# Reading a nanobody interface, mutation by mutation

The target is a GTP-binding protein from Hyphomicrobiales, possibly just one domain of it.

Target sequence: MLAFDEPLDWMAVTHWLAHLRNARGQDLLRVKGILNLRDEPAPIVIHGVHHVFHPPVALSGWPDSDRRSRIVFITRGILRAEVLELWQAVRAAA

Starting nanobody: EVQLVESGGGLVQPGGSLRLSCAASGFTFSFYFMAWFRQAPGKEREFVAESANVLFTKYGASVVGRFTMSRDDSKNTVYLQMNSLRAEDTAVYYCAARRIGSSRRRPDYWGQGTLVTVSS

Predicted complex (target, then binder):
Amino acid sequence: MLAFDEPLDWMAVTHWLAHLRNARGQDLLRVKGILNLRDEPAPIVIHGVHHVFHPPVALSGWPDSDRRSRIVFITRGILRAEVLELWQAVRAAA
Amino acid sequence: EVQLVESGGGLVQPGGSLRLSCAASGFTFSFYFMAWFRQAPGKEREFVAESANVLFTKYGASVVGRFTMSRDDSKNTVYLQMNSLRAEDTAVYYCAARRIGSSRRRPDYWGQGTLVTVSS
């Protein structure tokens, strides 16, 4: 599980996940997350199964006081460091 | 100031193809689901497709496998590629926009529509 203290930029998140799917899609088995997005007060839920991502869903409110973005990846051989390096690269290019 | 302008409608024979476009302005495009709906004469408006980006796309059951939605964020434009058209695809096709954070499923904005007629 990855957690982020700062609100995330929506386009950066979508770019990041698209790159992961394109590069390692066969090893990216499940993605599930609740996002605190910059300039969006509602929590946004994302869900991907294999290479297919469902449309995001807005919740009416945060489920608890922890408002950090939290994303769970279930993978075959993708390291935490690989996922984070790609995130940092996408953010730097933004 | 928000505008959604559809184009590309016309007359096409069954089995043919047609590509619709919708140019958007007046809002931050990346925060909006863009969608296509259609309305045949005497029928209720029907969901066709919805996309937040190429990653998050959903299709109506009646068009899955035949229609492909895409979007170009650099041009604030979405497209609907319609293949294997049938007479029942005849309708006015509407572009619509809904903000990602909205708890409602109804679009916030609608275009004026473009007519697609599938006829011999």
């Amino acid at each position: 599980m990855l957690a982020f203290d700062e609100p995330l930029d929506w386009m950066a998140v979508t770019h990041w996940l698209a790159h992961l799917r394109n590069a390692r899609g066969q090893d990216l088995l499940r993605v599930k997350g609740i996002l605190n997005l910059r300039d969006e007060p509602a929590p946004i839920v994302i869900h991907g199964v294999h290479h297919v991502f469902h449309p995001p869903v807005a919740l009416s409110g945060w489920p608890d006081s922890d408002r950090r973005s939290r994303i769970v990846f279930i993978t075959r051989g993708i390291l935490r460091a690989e996922v984070l390096e790609l995130w940092q690269a996408v953010r730097a290019a933004a | 100031e928000v505008q959604l302008v559809e184009s590309g409608g016309g007359l096409v024979q069954p089995g043919g193809s047609l590509r619709l476009s919708c140019a958007a302005s007046g809002f931050t495009f990346s925060f909006y689901f863009m969608a296509w709906f259609r309305q045949a004469p005497g029928k209720e408006r029907e969901f066709v497709a919805e996309s937040a980006n190429v990653l998050f796309t959903k299709y109506g059951a009646s068009v899955v496998g035949r229609f492909t939605m895409s979007r170009d964020d650099s041009k604030n434009t979405v497209y609907l590629q319609m293949n294997s058209l049938r007479a029942e695809d005849t309708a006015v096709y509407y572009c619509a926009a809904r903000r990602i954070g909205s708890s409602r499923r109804r679009p916030d904005y609608w275009g004026q529509g473009t007519l697609v007629t599938v006829s011999s």

The site combines a helical face (W10, M11, T14, L17, A18, R21), strand residue I44, an acidic loop around D39 and E40, and a loop spanning F53 to A58. Numbering is sequential along each chain, with no antibody scheme applied.

Every structure and outcome here is a computational prediction, untested by experiment. Each variant is built on and compared with the best design so far, called the template. Mutations always refer to the binder.

## 1. G101→R

Q: What happens when a CDR3 glycine becomes arginine?

A: G101→R ranks lower. The glycine grazes target E40, A42, I44 and A58, while the arginine variant yields no reliable pose. Despite the nearby acid, this spot may favor a small, flexible residue.

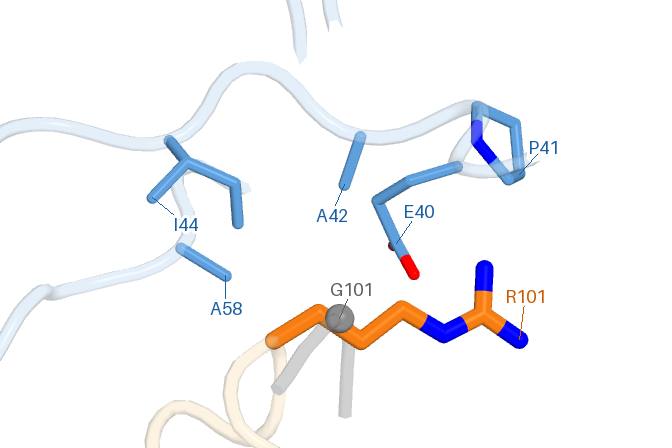
G101→R beside target E40, P41, A42, I44 and A58, with the old side chain gray, the new one orange and target residues blue. In every panel, a dashed line is a polar contact in that particular model; the text counts only contacts that most of the models share.

## 2. R105→Y

Q: How does an aromatic ring fare further along CDR3?

A: R105→Y leaves the ranking essentially unchanged. Neither residue makes lasting contact with the target, which probably explains the indifference, although binder F31 picks up target W10. The template stays.

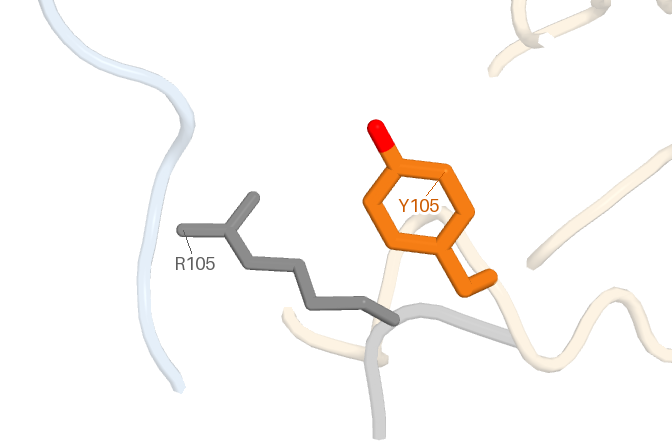
R105→Y, with the old binder overlaid on the new pose and no target residue close enough to draw.

## 3. F31→L

Q: What does swapping a ring for leucine do in CDR1?

A: F31→L is predicted to improve binding. Phenylalanine rests against target D39; leucine keeps that contact and adds target W10, while binder I100 loses target P56. The smaller, branched side chain may fit better between the tryptophan and the acidic loop. L31 enters the template.

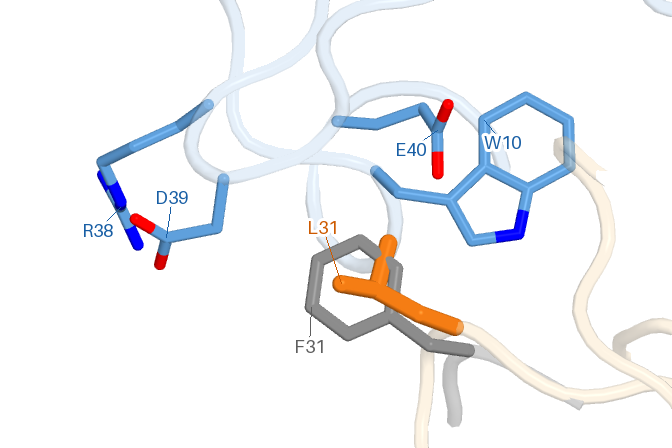
F31→L with target W10, R38, D39 and E40.

## 4. F56→P

Q: What is the effect of proline at CDR2 position 56?

A: F56→P is predicted to bind much more weakly. The phenylalanine lies against target H54 and P55, and with proline no trustworthy pose emerges. Proline removes a broad packing surface and constrains the backbone, and either could be responsible.

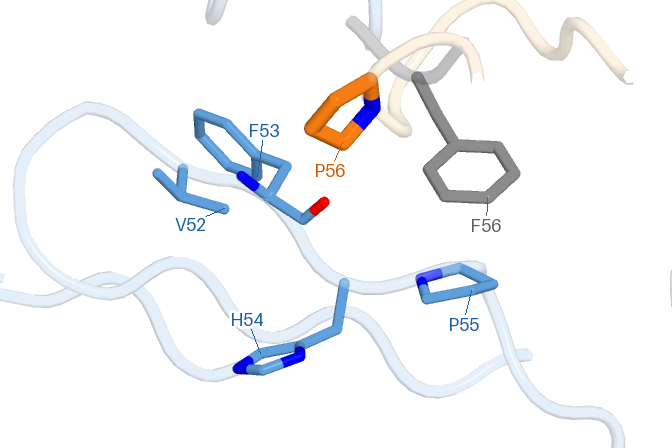
F56→P, overlaid on the earlier design's pose, with target V52, F53, H54 and P55.

## 5. N53→D

Q: How does an acid compare with an amide next to the target helix?

A: N53→D ranks lower. The CDR2 asparagine touches target T14. Aspartate keeps that, adds target M11 and hydrogen-bonds to target T14 and H15. Binder G101 also gains backbone hydrogen bonds to target P56 and A58, while binder F56 trades target H54 for T14.

These gains do not explain the drop. One possibility is that pulling a charge out of water costs more than the new bonds repay.

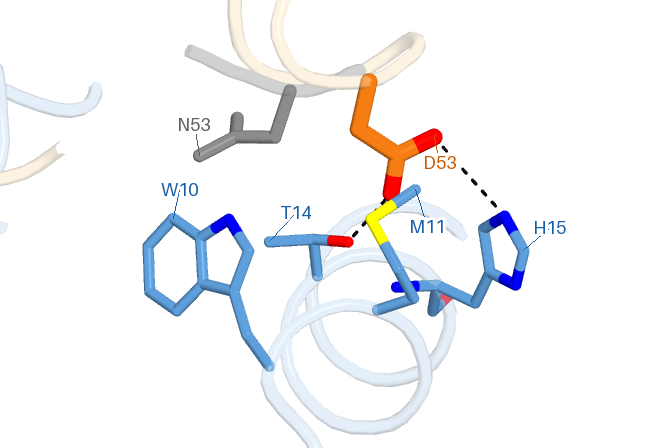
N53→D with target W10, M11, T14 and H15.

## 6. A52→M

Q: What does a longer side chain do at CDR2 position 52?

A: A52→M makes no real difference to predicted binding. Alanine contacts target P56, whereas methionine reaches target W10. Binder I100 regains target P56, and binder D73 loses target M11. The exchanges may simply cancel, and the template keeps alanine.

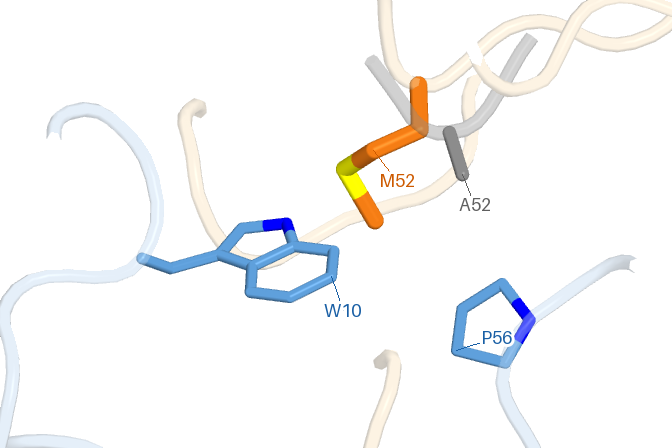
A52→M with target W10 and P56.

## 7. I100→N

Q: How does a polar residue fare at CDR3 position 100?

A: I100→N is predicted to impair binding severely. Isoleucine nestles against target W10 and I44, and the asparagine variant cannot be placed with confidence. These greasy neighbors probably offer an amide little to replace its hydrogen bonds with water.

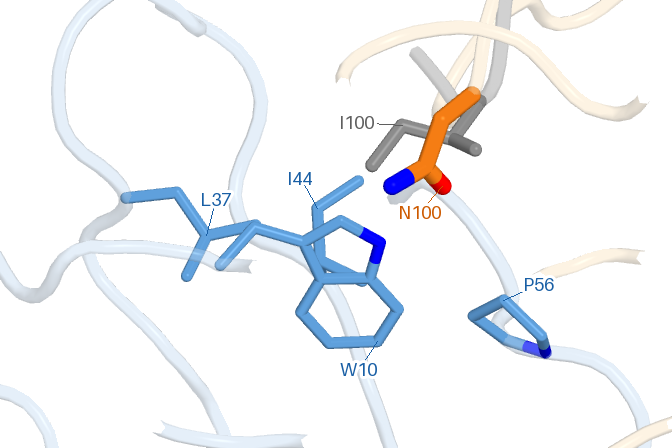
I100→N, overlaid on the earlier design's pose, with target W10, L37, I44 and P56.

## 8. K58→E

Q: What follows from reversing a charge at the end of CDR2?

A: K58→E is predicted to bind more tightly. Lysine has no persistent target contact, and glutamate only brushes target P55. Elsewhere, binder N53 gains a hydrogen bond to target T14, binder F56 settles against the same threonine, and binder G101 forms a backbone hydrogen bond with target A58. Binder D73 leaves target M11.

The benefit looks indirect, perhaps arising from overall charge or how the loops sit. E58 is carried forward.

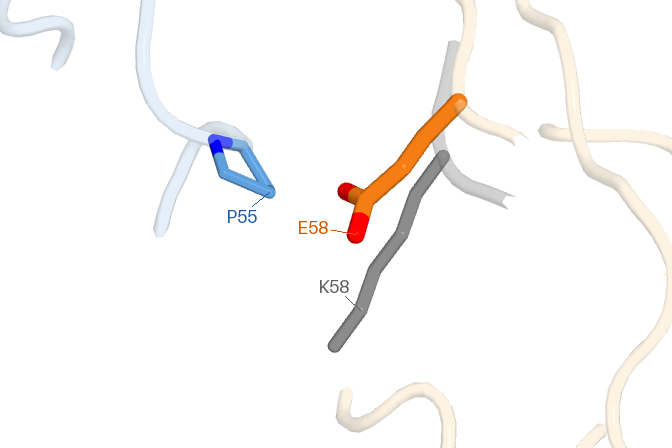
K58→E with target P55.

## 9. S30→L

Q: What happens when a CDR1 serine becomes leucine?

A: With S30→L, the design ranks far lower. Serine sits against target M11, and the leucine variant has no dependable pose. Leucine and methionine are normally compatible, so crowding or the loss of the serine hydroxyl is a plausible cause.

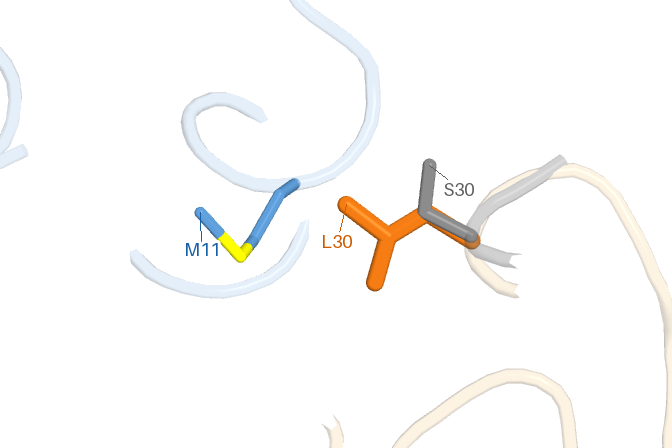
S30→L with target M11.

## 10. E58→D

Q: Does the length of the acid at position 58 matter?

A: E58→D is predicted to improve binding. Glutamate's light touch on target P55 disappears, and aspartate makes no regular target contact, so the contacts cannot account for the gain. The charge is the same, leaving a local effect on CDR2 shape as one guess. The template takes D58.

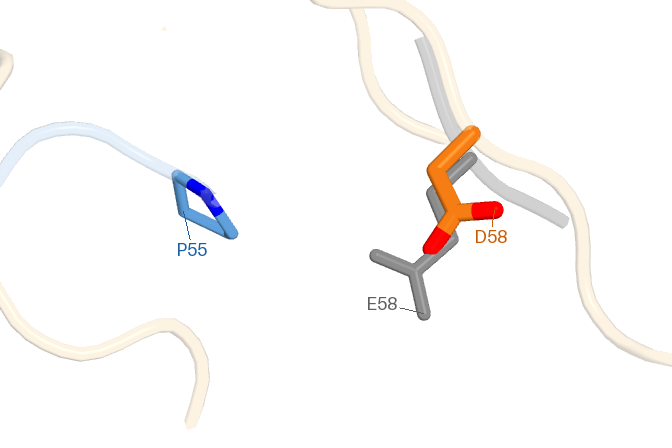
E58→D with target P55.

## 11. A52→M

Q: How does methionine at position 52 fare alongside D58?

A: Here A52→M is predicted to bind more weakly. Alanine skims target W10 and M11, while methionine skims only W10. Binder N53 loses target M11, although binder L55 gains target R21 and binder I100 gains target I44 and P56.

The contacts give no clear cause. This mutation was neutral with K58, so its effect appears to depend on its surroundings. Alanine stays.

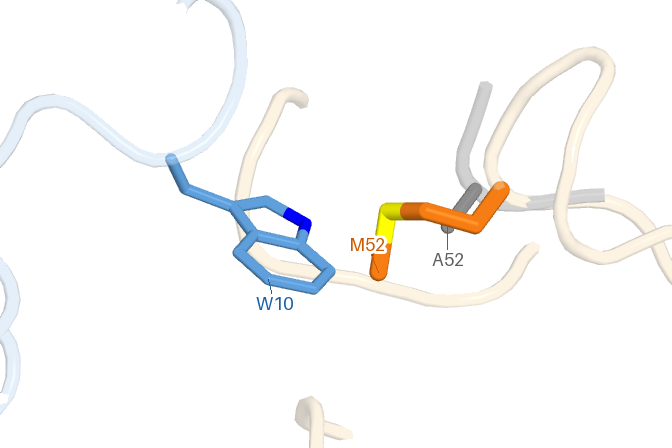
A52→M with target W10.

## 12. A52→M/F56→Y/R106→L

Q: What happens when that methionine comes with further CDR2 and CDR3 mutations?

A: A52→M/F56→Y/R106→L ranks higher. Methionine now packs against target W10 and P56. Binder F56 had spread across target W10, T14 and F53 through P56, while tyrosine contacts only P55. Neither residue at 106 engages the target steadily.

Binder F33 gains target P55, the backbone of binder V54 hydrogen-bonds to target R21, and binder I100 reaches target E40. The hydrogen bonds from binder N53 and G101 disappear, as does N53's contact with target M11.

Since methionine alone ranks lower on this template, Y56, L106 or both must contribute. Perhaps the ring shifts and leaves methionine room. All three mutations join the template.

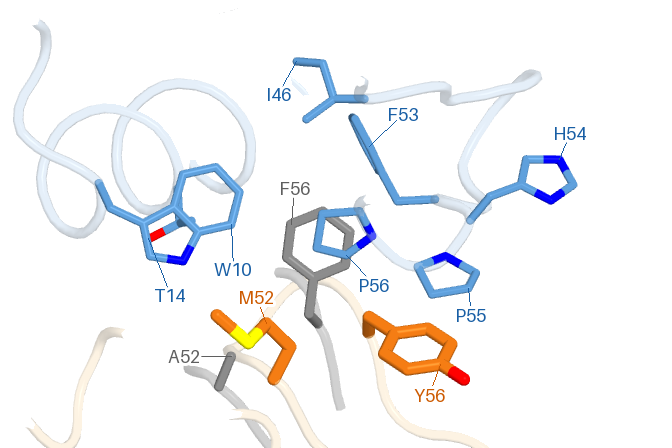
F56→Y and A52→M with target W10, T14, I46, F53, H54, P55 and P56.

## 13. L31→F/Y56→H/S102→L

Q: What comes of changing a residue in each CDR?

A: L31→F/Y56→H/S102→L is predicted to bind far more weakly. F31 keeps target W10 and D39 and adds E40. H56 keeps target P55, adds H54 and hydrogen-bonds to the backbone of target F53. Where S102 only brushed target A58, leucine contacts A58 and L59 and forms a backbone hydrogen bond with A58.

Meanwhile, binder I100 leaves target W10 and E40 for V57 and A58, and binder R99 loses its hydrogen bond to the target D39 backbone. CDR3 seems to slide off its anchors, though no single mutation can be blamed.

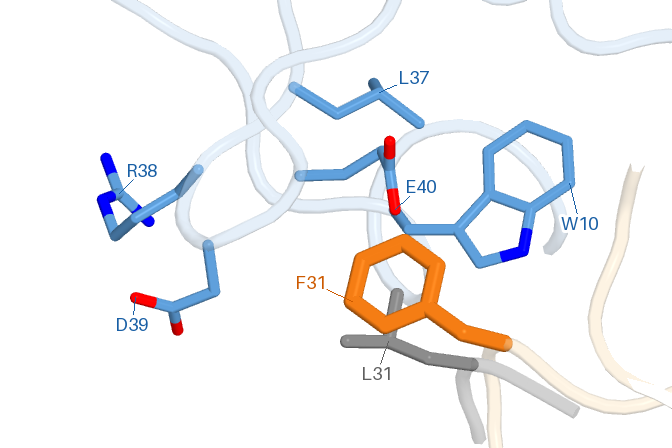
L31→F with target W10, L37, R38, D39 and E40.

## 14. F33→Y/I100→V/G101→R

Q: How does a CDR1 hydroxyl combine with resized CDR3 residues?

A: F33→Y/I100→V/G101→R ranks much lower. Y33 keeps target P55 but exchanges packing on target P56 for a hydrogen bond to its backbone. V100 retains target I44 and adds V57, losing W10, E40 and P56. Of the glycine's light contacts, R101 keeps only target A58.

Shortening the isoleucine plausibly costs hydrophobic packing, but arginine at 101 also ranked lower alone, so the causes remain entangled.

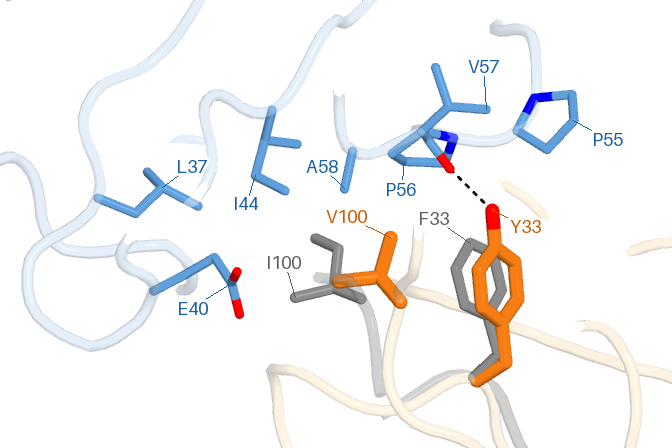
I100→V and F33→Y with target L37, E40, I44, P55, P56, V57 and A58.

## 15. L31→Y/F33→W/M52→L

Q: What do larger CDR1 rings and a branched residue at 52 do?

A: L31→Y/F33→W/M52→L is predicted to impair binding sharply. Y31 keeps target W10 and swaps D39 for a hydrogen bond to the target R38 backbone. W33 still covers target P55 and P56, and L52 still meets target W10 and P56.

Binder Y56 spreads onto target W10, F53 and P56, but binder V54 loses its bond to target R21 and binder I100 loses target E40. The extra bulk may shift the binder, although the largely preserved contacts identify no culprit.

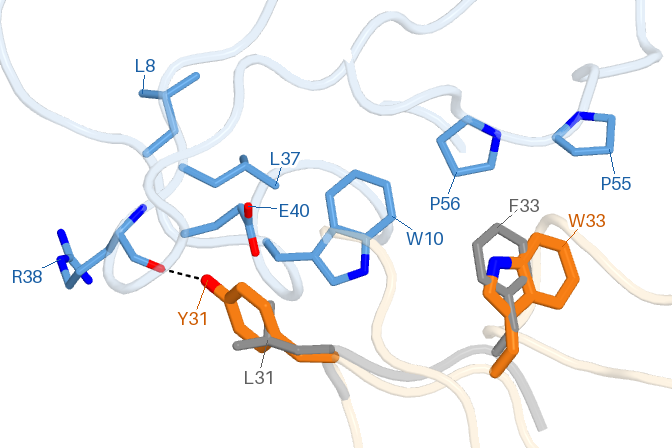
L31→Y and F33→W with target L8, W10, L37, R38, E40, P55 and P56.

## 16. M52→F/Y56→F/T57→I

Q: How does a more hydrophobic CDR2 fare?

A: Far lower is where M52→F/Y56→F/T57→I ranks. F52 keeps target W10 but leaves P56 for M11 and T14. F56 extends beyond target P55 to W10, T14, F53, H54 and P56. Position 57 stays clear of the target with either residue.

Binder N53 regains its hydrogen bond to target T14, while binder F33 loses target P55 and binder I100 loses target E40. The phenylalanines may compete for space around target W10, but an effect of I57 on the loop cannot be excluded.

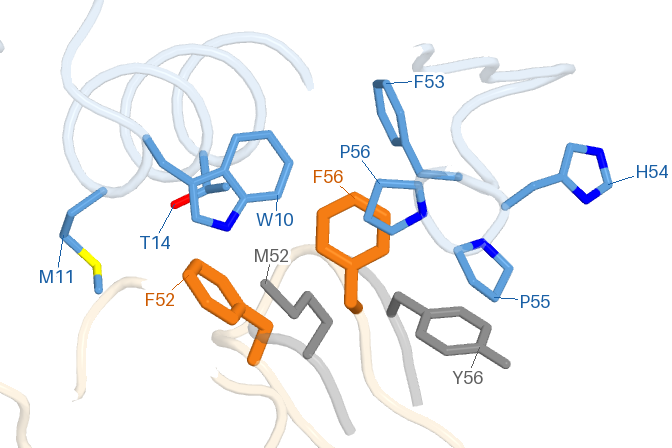
Y56→F and M52→F with target W10, M11, T14, F53, H54, P55 and P56.

## 17. R104→S

Q: What does removing a CDR3 arginine do?

A: Predicted binding holds about level with R104→S. Neither side chain stays in contact with the target. Binder V54 loses its backbone hydrogen bond to target R21, suggesting that this bond is not decisive. The template keeps R104.

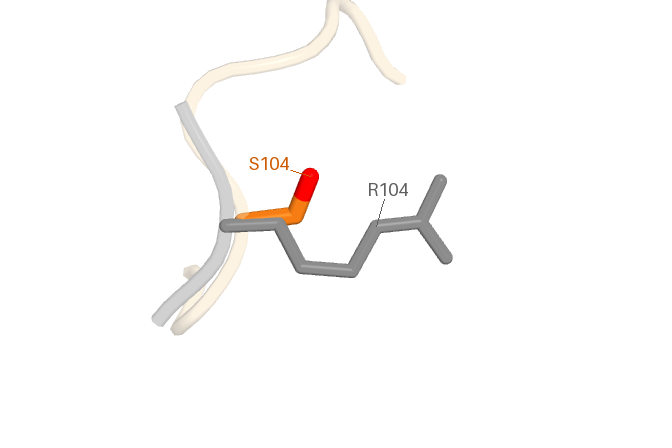
R104→S, with no target residue near enough to draw.

## The resulting design

The best design overall is variant 12, carrying F31→L/A52→M/F56→Y/K58→D/R106→L. It ranks far higher than the start, and its interface is predicted with confidence.

Final nanobody: EVQLVESGGGLVQPGGSLRLSCAASGFTFSLYFMAWFRQAPGKEREFVAESMNVLYTDYGASVVGRFTMSRDDSKNTVYLQMNSLRAEDTAVYYCAARRIGSSRRLPDYWGQGTLVTVSS

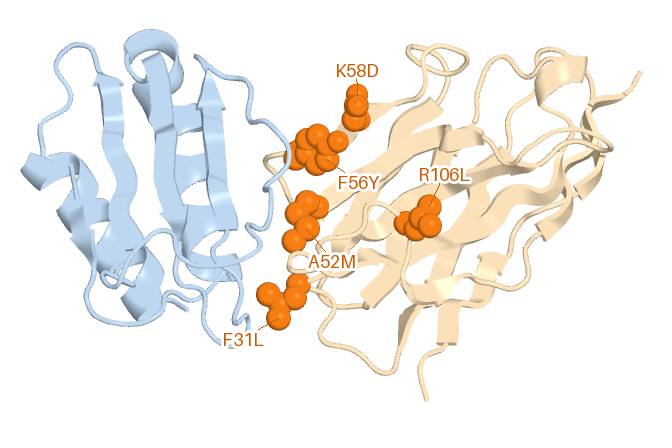
The whole final complex, with the target pale blue, the binder pale orange and side chains that differ from the start as orange spheres.

## What this target wants

The predictions favor hydrophobic side chains of moderate size around target W10: binder L31, I100 and, together with the Y56/L106 pair, M52. I100 also spans target E40, I44 and P56. Target P55 and P56 suit aromatic packing, supplied by binder F33 on both and Y56 on P55.

Binder L55 covers target T14, L17, A18 and F53, while binder R99 forms a salt bridge with target E40 and a hydrogen bond to the D39 backbone. Neither position was mutated, so their importance is inferred from contacts alone.

At the binder's edges, the predictions favor small residues at 30 and 101, neutral asparagine at 53 and an acid at 58, preferably aspartate. Positions 104 and 105 tolerate the substitutions tried. They disfavor a polar residue at 100, proline at 56 and, less certainly, added aromatic bulk at 31, 33 and 52. Extra contacts alone are a poor guide, since several variants gain hydrogen bonds and still rank lower.